The target was a HicA family toxin from a type II toxin-antitoxin system: MSTLTIDAGELTAAEIIDALEDGQRVVVRLEMLGGVHEVTLRHDGTTYYCDTPTTLHKHDSADEMRTCIERMGYGRD

The starting binder was a nanobody: QVQLVESGGGVVQPGRSLRLSCAASGFTLSEYPMGWYRQAPGKQRELVASILGETAETYYADSVKGRFTISRDNSKNTMYLQMNSLKPEDTAVYYCAKLDFRLRGVEGNVWGQGTQVTVSS

In silico complex, binder last:
Amino acid sequence: MSTLTIDAGELTAAEIIDALEDGQRVVVRLEMLGGVHEVTLRHDGTTYYCDTPTTLHKHDSADEMRTCIERMGYGRD
Amino acid sequence: QVQLVESGGGVVQPGRSLRLSCAASGFTLSEYPMGWYRQAPGKQRELVASILGETAETYYADSVKGRFTISRDNSKNTMYLQMNSLKPEDTAVYYCAKLDFRLRGVEGNVWGQGTQVTVSS
């Protein structure tokens, strides 16, 4: 499993989903509060995940995951 | 159509508390990353606290950790900032914002009008 590290907005939501479906883990760097925070996006073949240091969120479909990616600003429109 | 309206600012003595409100319209607040910023006279606007979309995960600037609490009431589409143990250095205009992590700094944020908080004896 390879890891792709991006800044928020570096890829489109569609490009992120493609990487996840290709078996890559995507780490998104967020600039916030004077620092850089990371969210890990992944797909285990069935479920999409958005992991933060304190939470784990699951989505059952690519459409739900894409919506999350867009609203949170992890990917460009 | 997207609007944010802050309220709850005022003049208080050091050690006291205030609760700021941010009423959102034109979008569902709980679906987007949201934050509170402040700007003191002669200073740059700084992020104070944020609450992330569906996760409700919160982040705080070191200067306010343990004293300020960000929260929201999704049924009222409203975000709050509870500010306890206020200090003179907390004096600023406080803004709520719909955040956009894709852009540097604050370029993509949608802002409210701001509410003044003054902490003085």

The site combined a hydrophobic patch (target Leu30, Met32, Leu33 and Met72) with polar strand residues (target His37, Thr52, Thr55 and His57). In the starting model, the nanobody's CDR1 lay against helical target Arg71 and Met72, CDR2 covered the polar strands, and CDR3 reached from the hydrophobic patch to target Asp77 in a loop.

All structures and outcomes here were computed, and no binding was measured. Numbering is sequential along each chain and follows no antibody scheme, and residues belong to the binder unless labelled as the target's. Each mutant was compared with the reference, the best design up to that point.

## Mutant 1: position 33

With Pro33 to Tyr in the sequence, predicted affinity was lower. In CDR1, Pro33 had packed against target Met72, whereas the mutant could not be placed with confidence. An aromatic ring may be too bulky this close to the helix.

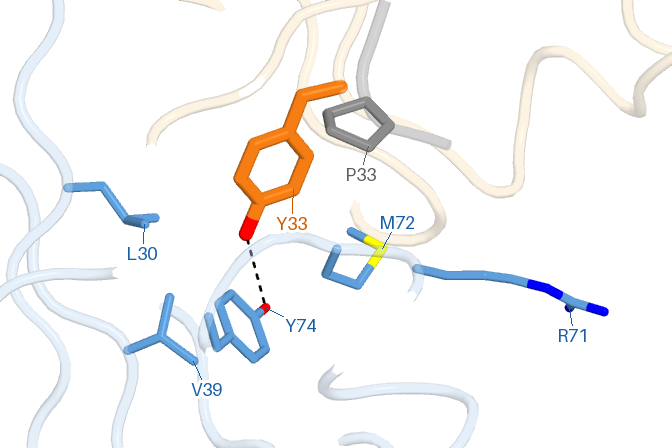
Pro33 to Tyr near target Arg71 and Met72, with the old side chain gray, the new one orange and target residues blue. Dashes in these pictures mark polar contacts in a single prediction; the description keeps to bonds found in a majority of the models.

## Mutant 2: position 55

Thr55 to Tyr in CDR2 had a roughly neutral influence on predicted binding. Both side chains rested on target His57, so the ring was accommodated without evident benefit.

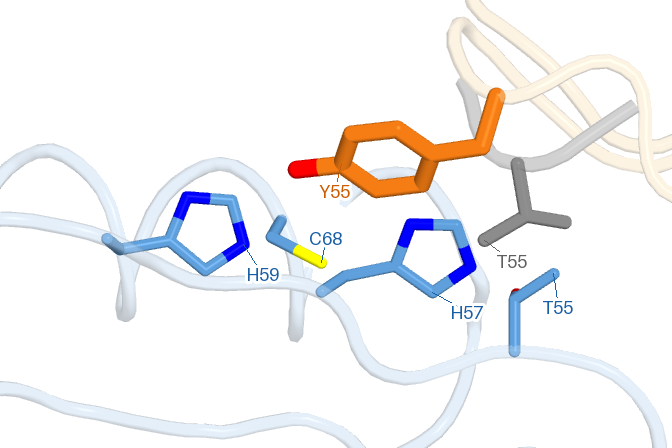
Thr55 to Tyr beside target Thr55 and His57.

## Mutant 3: positions 32, 33 and 59

For Tyr32 to Asp, Pro33 to Val and Tyr59 to Met, predicted binding was lower. Tyr32 had lain against target Arg71, Pro33 against target Met72, and Tyr59 against target Met32 and His37. The mutant had no reliable pose, and the loss could not be assigned to one mutation.

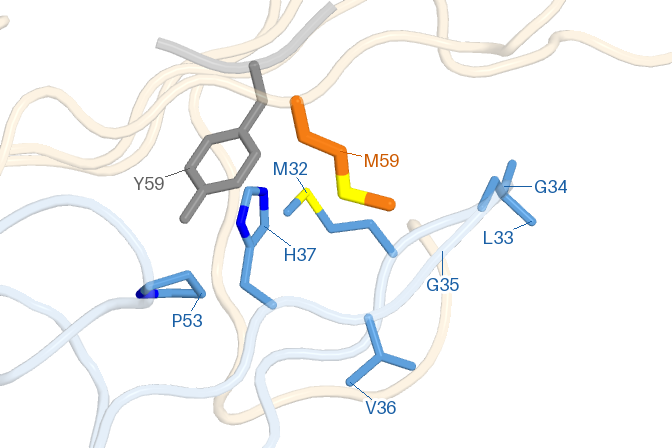
Tyr59 to Met near target Met32 and His37.

## Mutant 4: positions 31, 54 and 55

Once Glu31 to Asp, Glu54 to Asp and Thr55 to Phe were in place, computed affinity was essentially unchanged. Asp31 preserved the salt bridge to target Arg71, and position 54 stayed at the margin. Phe55 kept the contact with target His57 and added target Thr55, for no net gain.

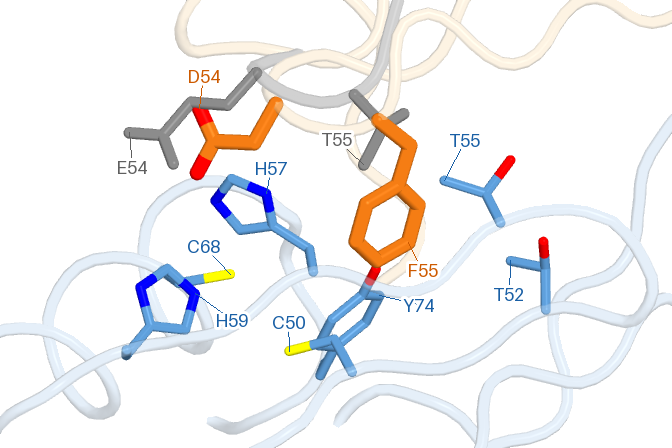
Thr55 to Phe and Glu54 to Asp near target Thr55 and His57.

## Mutant 5: position 59

Tyr59 to Leu in CDR2 was predicted to favor binding. Leucine kept the contacts with target Met32 and His37, and framework Leu47 now also reached target Met32. The smaller aliphatic side chain probably let the binder settle more closely around that methionine. This mutant became the reference.

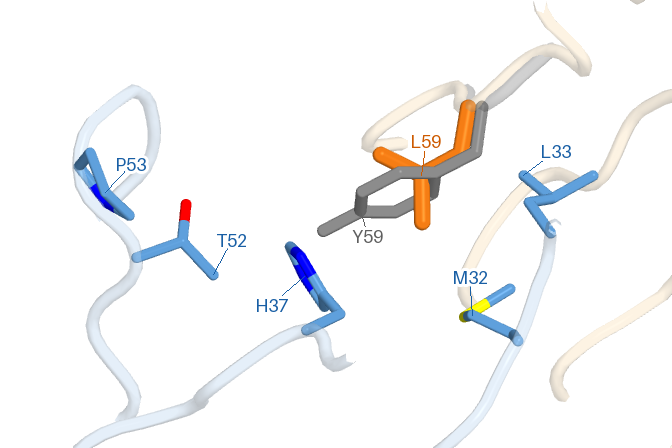
Tyr59 to Leu near target Met32, Leu33 and His37.

## Mutant 6: positions 59 and 103

For Leu59 to Tyr with Leu103 to Gly, modelled binding was lower, and the pose became uncertain. Leu103 in CDR3 had only grazed target Ala8, so undoing the preceding gain beside target Met32 was the likelier cause.

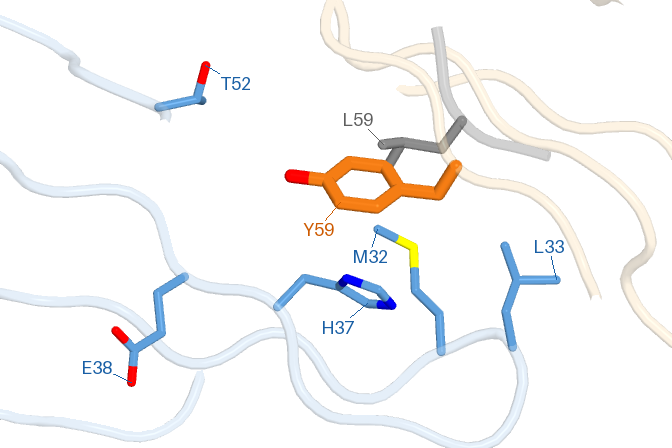
Leu59 to Tyr near target Met32 and His37.

## Mutant 7: positions 54, 55 and 103

With Glu54 to Asp, Thr55 to Arg and Leu103 to Asn, expected affinity stayed about level. Asp54 lost the hydrogen bond that Glu54 made to target His57 in the reference, Arg55 still leaned on that histidine, and Asn103 had no lasting contact. The pose shifted: Leu47 left target Met32 and Leu33 for target Gly34, while Tyr37 gained a hydrogen bond to the backbone of target Leu33. These changes may have cancelled out.

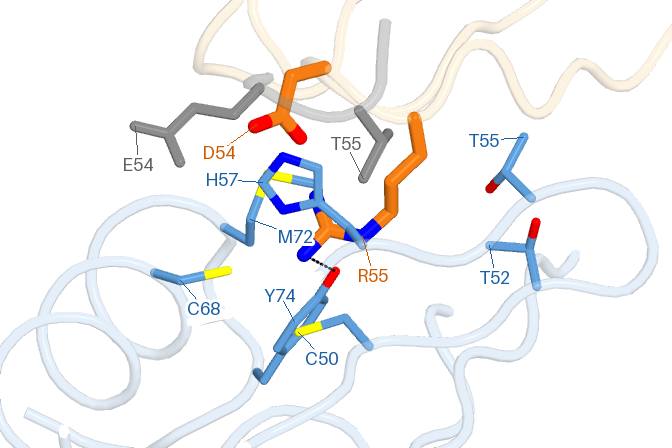
Thr55 to Arg and Glu54 to Asp around target His57.

## Mutant 8: position 33

Pro33 to Trp disfavored binding in the prediction. Proline's contact with target Met72 gave way to an uncertain pose, as it had with tyrosine, again suggesting little room for a large ring.

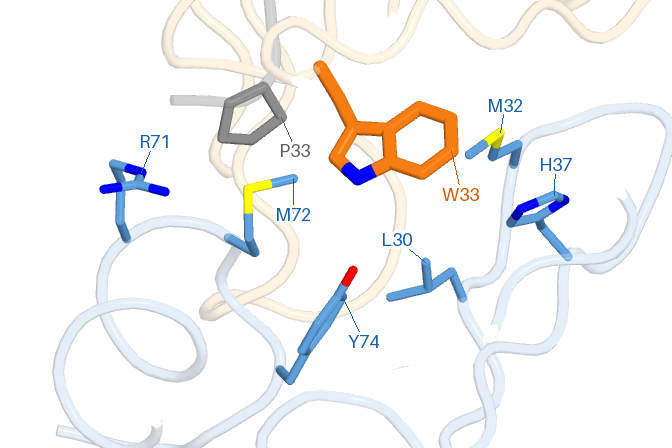
Pro33 to Trp near target Arg71 and Met72.

## Mutant 9: positions 52, 54 and 57

For Leu52 to His, Glu54 to Arg and Glu57 to Asn, predicted binding was far lower. Leu52 had skimmed target Met32 and Met72, Glu54 had bonded to target His57, and Glu57 had rested on target Thr52. No dependable pose remained. Added polarity beside the methionines and the loss of both acids were each plausible causes.

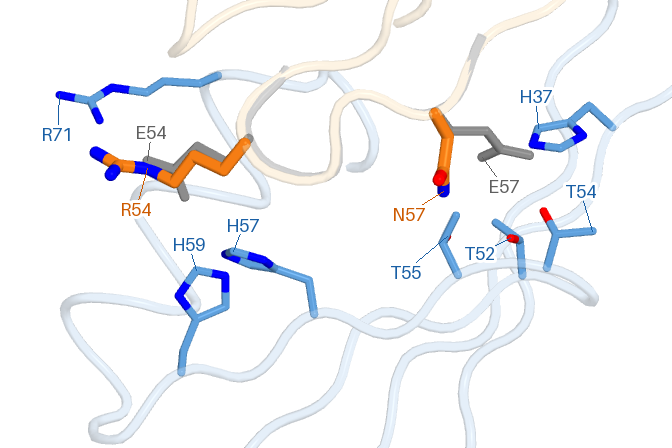
Glu57 to Asn and Glu54 to Arg, overlaid on the reference pose near target Thr52 and His57.

## Mutant 10: positions 32 and 57

Once Tyr32 to Trp and Glu57 to Arg were introduced, computed affinity fell sharply. The old residues had contacted target Arg71 and Thr52, respectively, and the mutant could not be docked with confidence. Both side chains grew and one reversed its charge, so either could have been responsible.

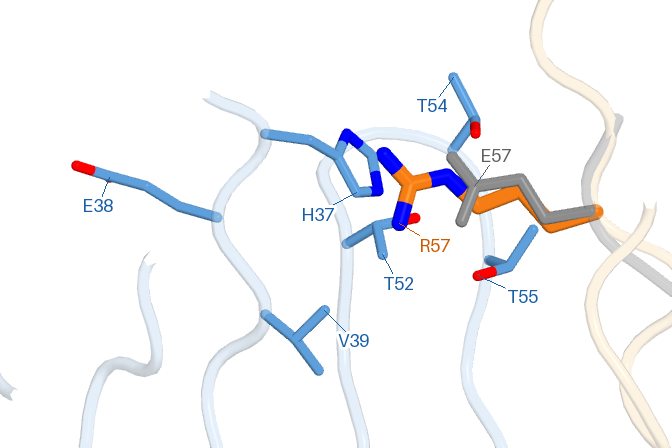
Glu57 to Arg, overlaid on the reference pose near target His37, Thr52, Thr54 and Thr55.

## Mutant 11: position 102

Arg102 to Thr in CDR3 was predicted to disfavor binding. Threonine touched target Gly9 and Gly73, but the salt bridge to target Asp77 was gone. That loop appeared to reward arginine's reach and positive charge.

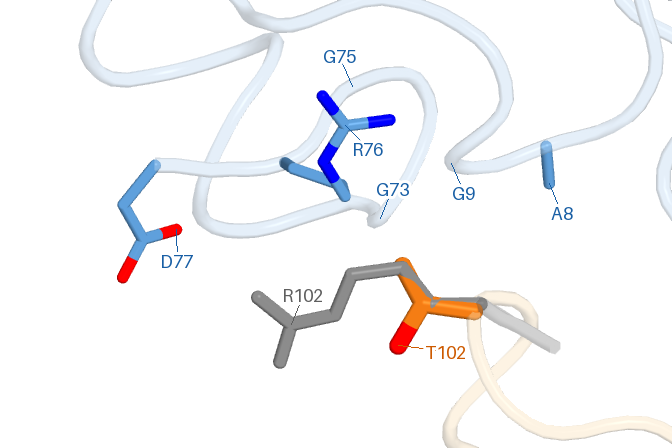
Arg102 to Thr near target Gly9, Gly73 and Asp77.

## Mutant 12: positions 58 and 109

For Thr58 to Arg in CDR2 with Asn109 to Asp in CDR3, predicted binding was higher. Neither position held a stable target contact before or after, so their own contacts did not explain the gain. Val106 newly packed against target Met32, perhaps through an adjustment of CDR3. Both mutations entered the reference.

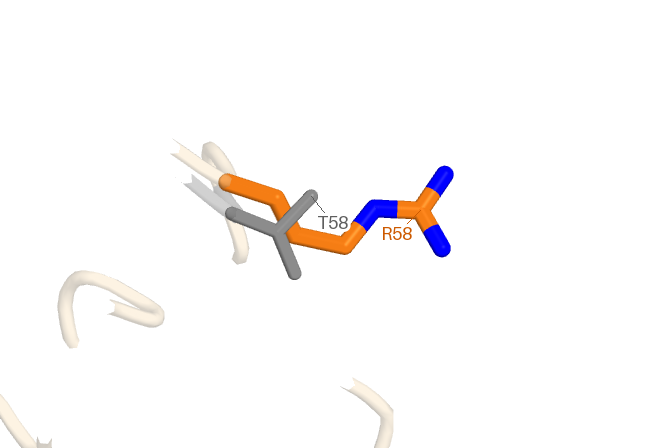
Thr58 to Arg, with no target residue close enough to draw.

## Mutant 13: position 32

With Tyr32 to Thr, modelled affinity was far lower. Tyrosine had packed against target Arg71, and without it the pose was unreliable. An aromatic ring offers arginine a broad face that threonine presumably could not replace.

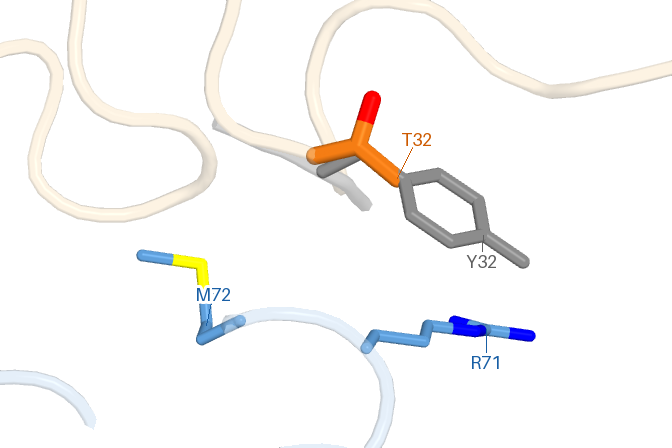
Tyr32 to Thr near target Arg71 and Met72.

## Mutant 14: positions 31, 54 and 106

Glu31 to Asp, Glu54 to Asp and Val106 to Gly together disfavored predicted binding. Asp31 kept the salt bridge to target Arg71, and Asp54 made a backbone hydrogen bond with target His57 while reaching target Cys68 and Met72. However, Gly106 gave up the packing on target Met32, and Glu57 lost its hydrogen bond to target His37 and its contact with target Thr55. The losses apparently outweighed the gains.

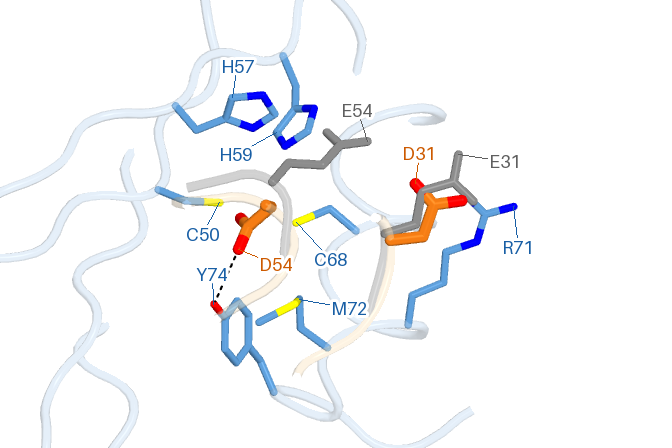
Glu54 to Asp and Glu31 to Asp near target His57 and Arg71.

## Mutant 15: position 32

For Tyr32 to Glu, computed binding was far lower, with no trustworthy pose. Although an acid could in principle pair with target Arg71, this result and the threonine mutant both suggested a need for tyrosine's ring.

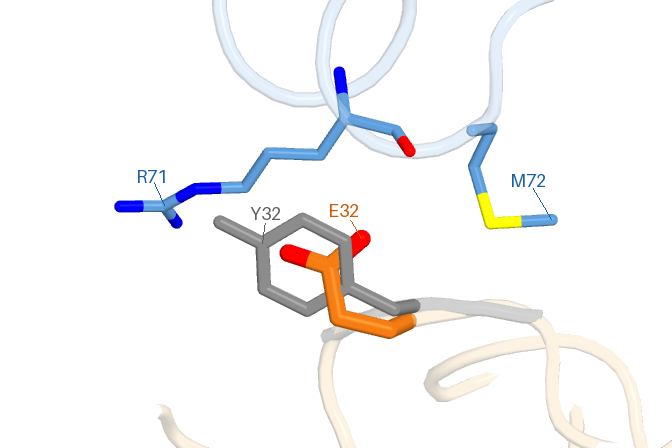
Tyr32 to Glu, overlaid on the reference pose near target Arg71 and Met72.

## Mutant 16: positions 31 and 57

Once Glu31 to Asp and Glu57 to Ser were present, predicted affinity dropped. Asp31 again held the salt bridge to target Arg71. Glu57 had hydrogen-bonded to target His37 and Thr52, whereas serine scarcely reached the target's threonines, making it the likelier cause.

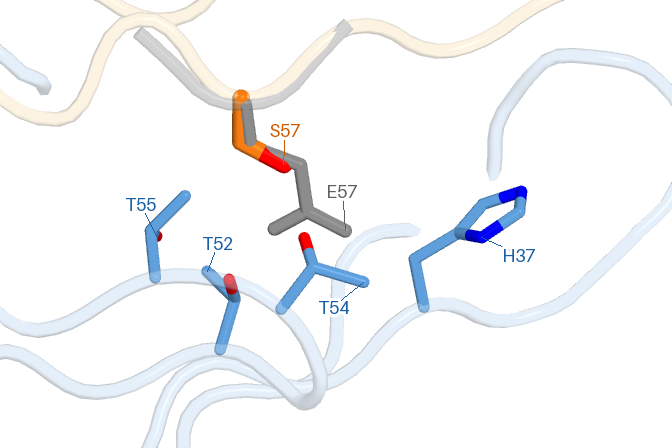
Glu57 to Ser near target His37, Thr52, Thr54 and Thr55.

## Mutant 17: positions 56 and 106

Ala56 to Gly with Val106 to Gly was expected to disfavor binding. Position 56 had no persistent contact either way, while position 106 traded packing on target Met32 for a faint touch on target Glu31. The glycines may also have loosened their loops.

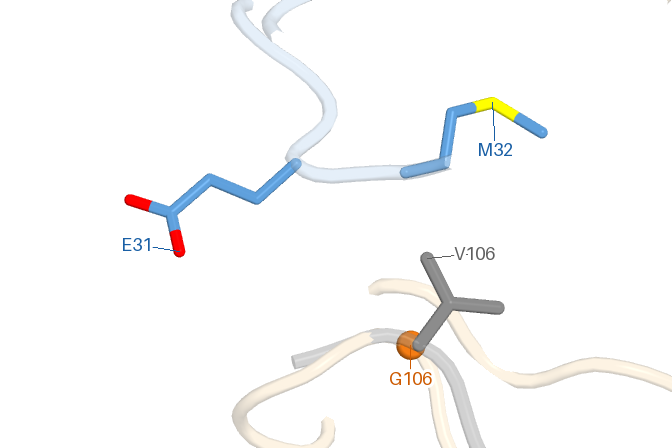
Val106 to Gly near target Glu31 and Met32.

## Mutant 18: positions 31, 52 and 59

For Glu31 to Asp, Leu52 to Phe and Leu59 to Tyr, modelled binding was much lower, and the pose was uncertain. Asp31 had been tolerated in mutant 4. Both leucines had faced target Met32 and His37, so two aromatic replacements may have crowded that surface.

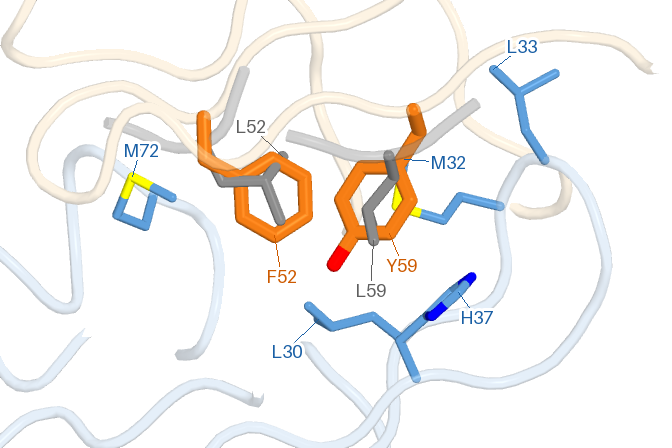
Leu59 to Tyr and Leu52 to Phe near target Met32, His37 and Met72.

## Mutant 19: positions 52, 106 and 109

With Leu52 to Met, Val106 to Gly and Asp109 to Ser, predicted affinity was far higher. Where Leu52 had only brushed target Met32 and Met72, the longer, flexible methionine packed against both. Gly106 lost its contact with target Met32, and position 109 still had no stable partner. Met52 was thus the most plausible source of the gain, although no mutant isolated it. All three mutations were kept.

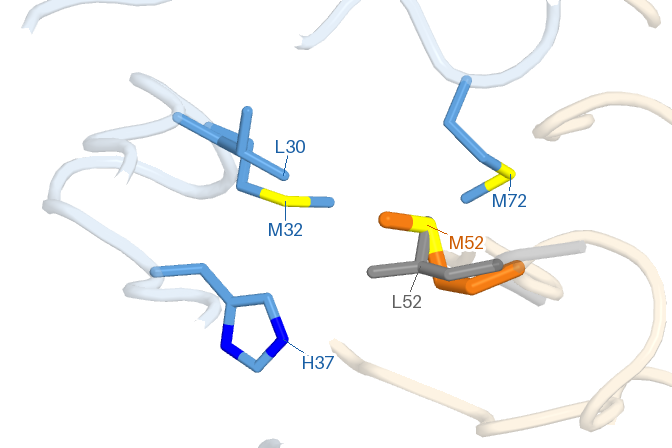
Leu52 to Met near target Met32 and Met72.

## What the predictions favored

Mutant 19 was the best design overall, with a confident modelled interface and far better predicted binding than the start. Relative to the start, it carried Leu52 to Met, Thr58 to Arg, Tyr59 to Leu, Val106 to Gly and Asn109 to Ser.

Its sequence was: QVQLVESGGGVVQPGRSLRLSCAASGFTLSEYPMGWYRQAPGKQRELVASIMGETAERLYADSVKGRFTISRDNSKNTMYLQMNSLKPEDTAVYYCAKLDFRLRGGEGSVWGQGTQVTVSS

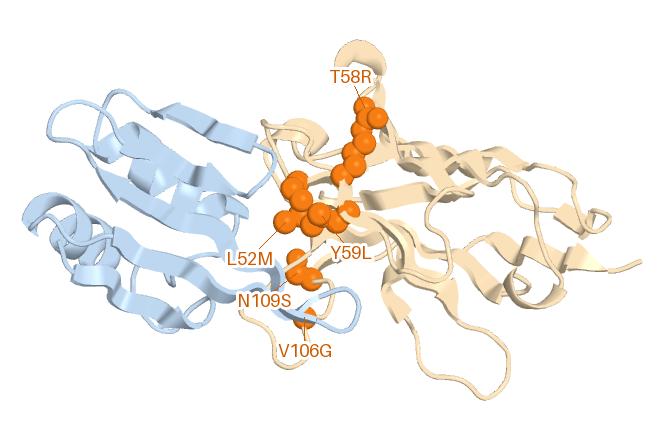
The final complex, with the target pale blue, the binder pale orange and side chains that differ from the start as orange spheres.

The predictions favored close hydrophobic packing around target Met32 and Met72, supplied by compact Pro33, flexible Met52 and aliphatic Leu59, together with Leu47 and Phe101, which were never varied. Around that core they favored tyrosine at 32 against target Arg71, glutamate at 57 to reach target His37 and the nearby threonines, and arginine at 102 for target Asp77. Either acid at 31 could pair with target Arg71, Glu54 bonded to target His57, and position 55 tolerated varied side chains.

The clearest things to avoid were large rings at 33, small or acidic residues at 32, and loss of the long, positive side chain at 102. On the weaker evidence of combined mutations, the predictions also disfavored rings at 52 and replacing the glutamate at 57.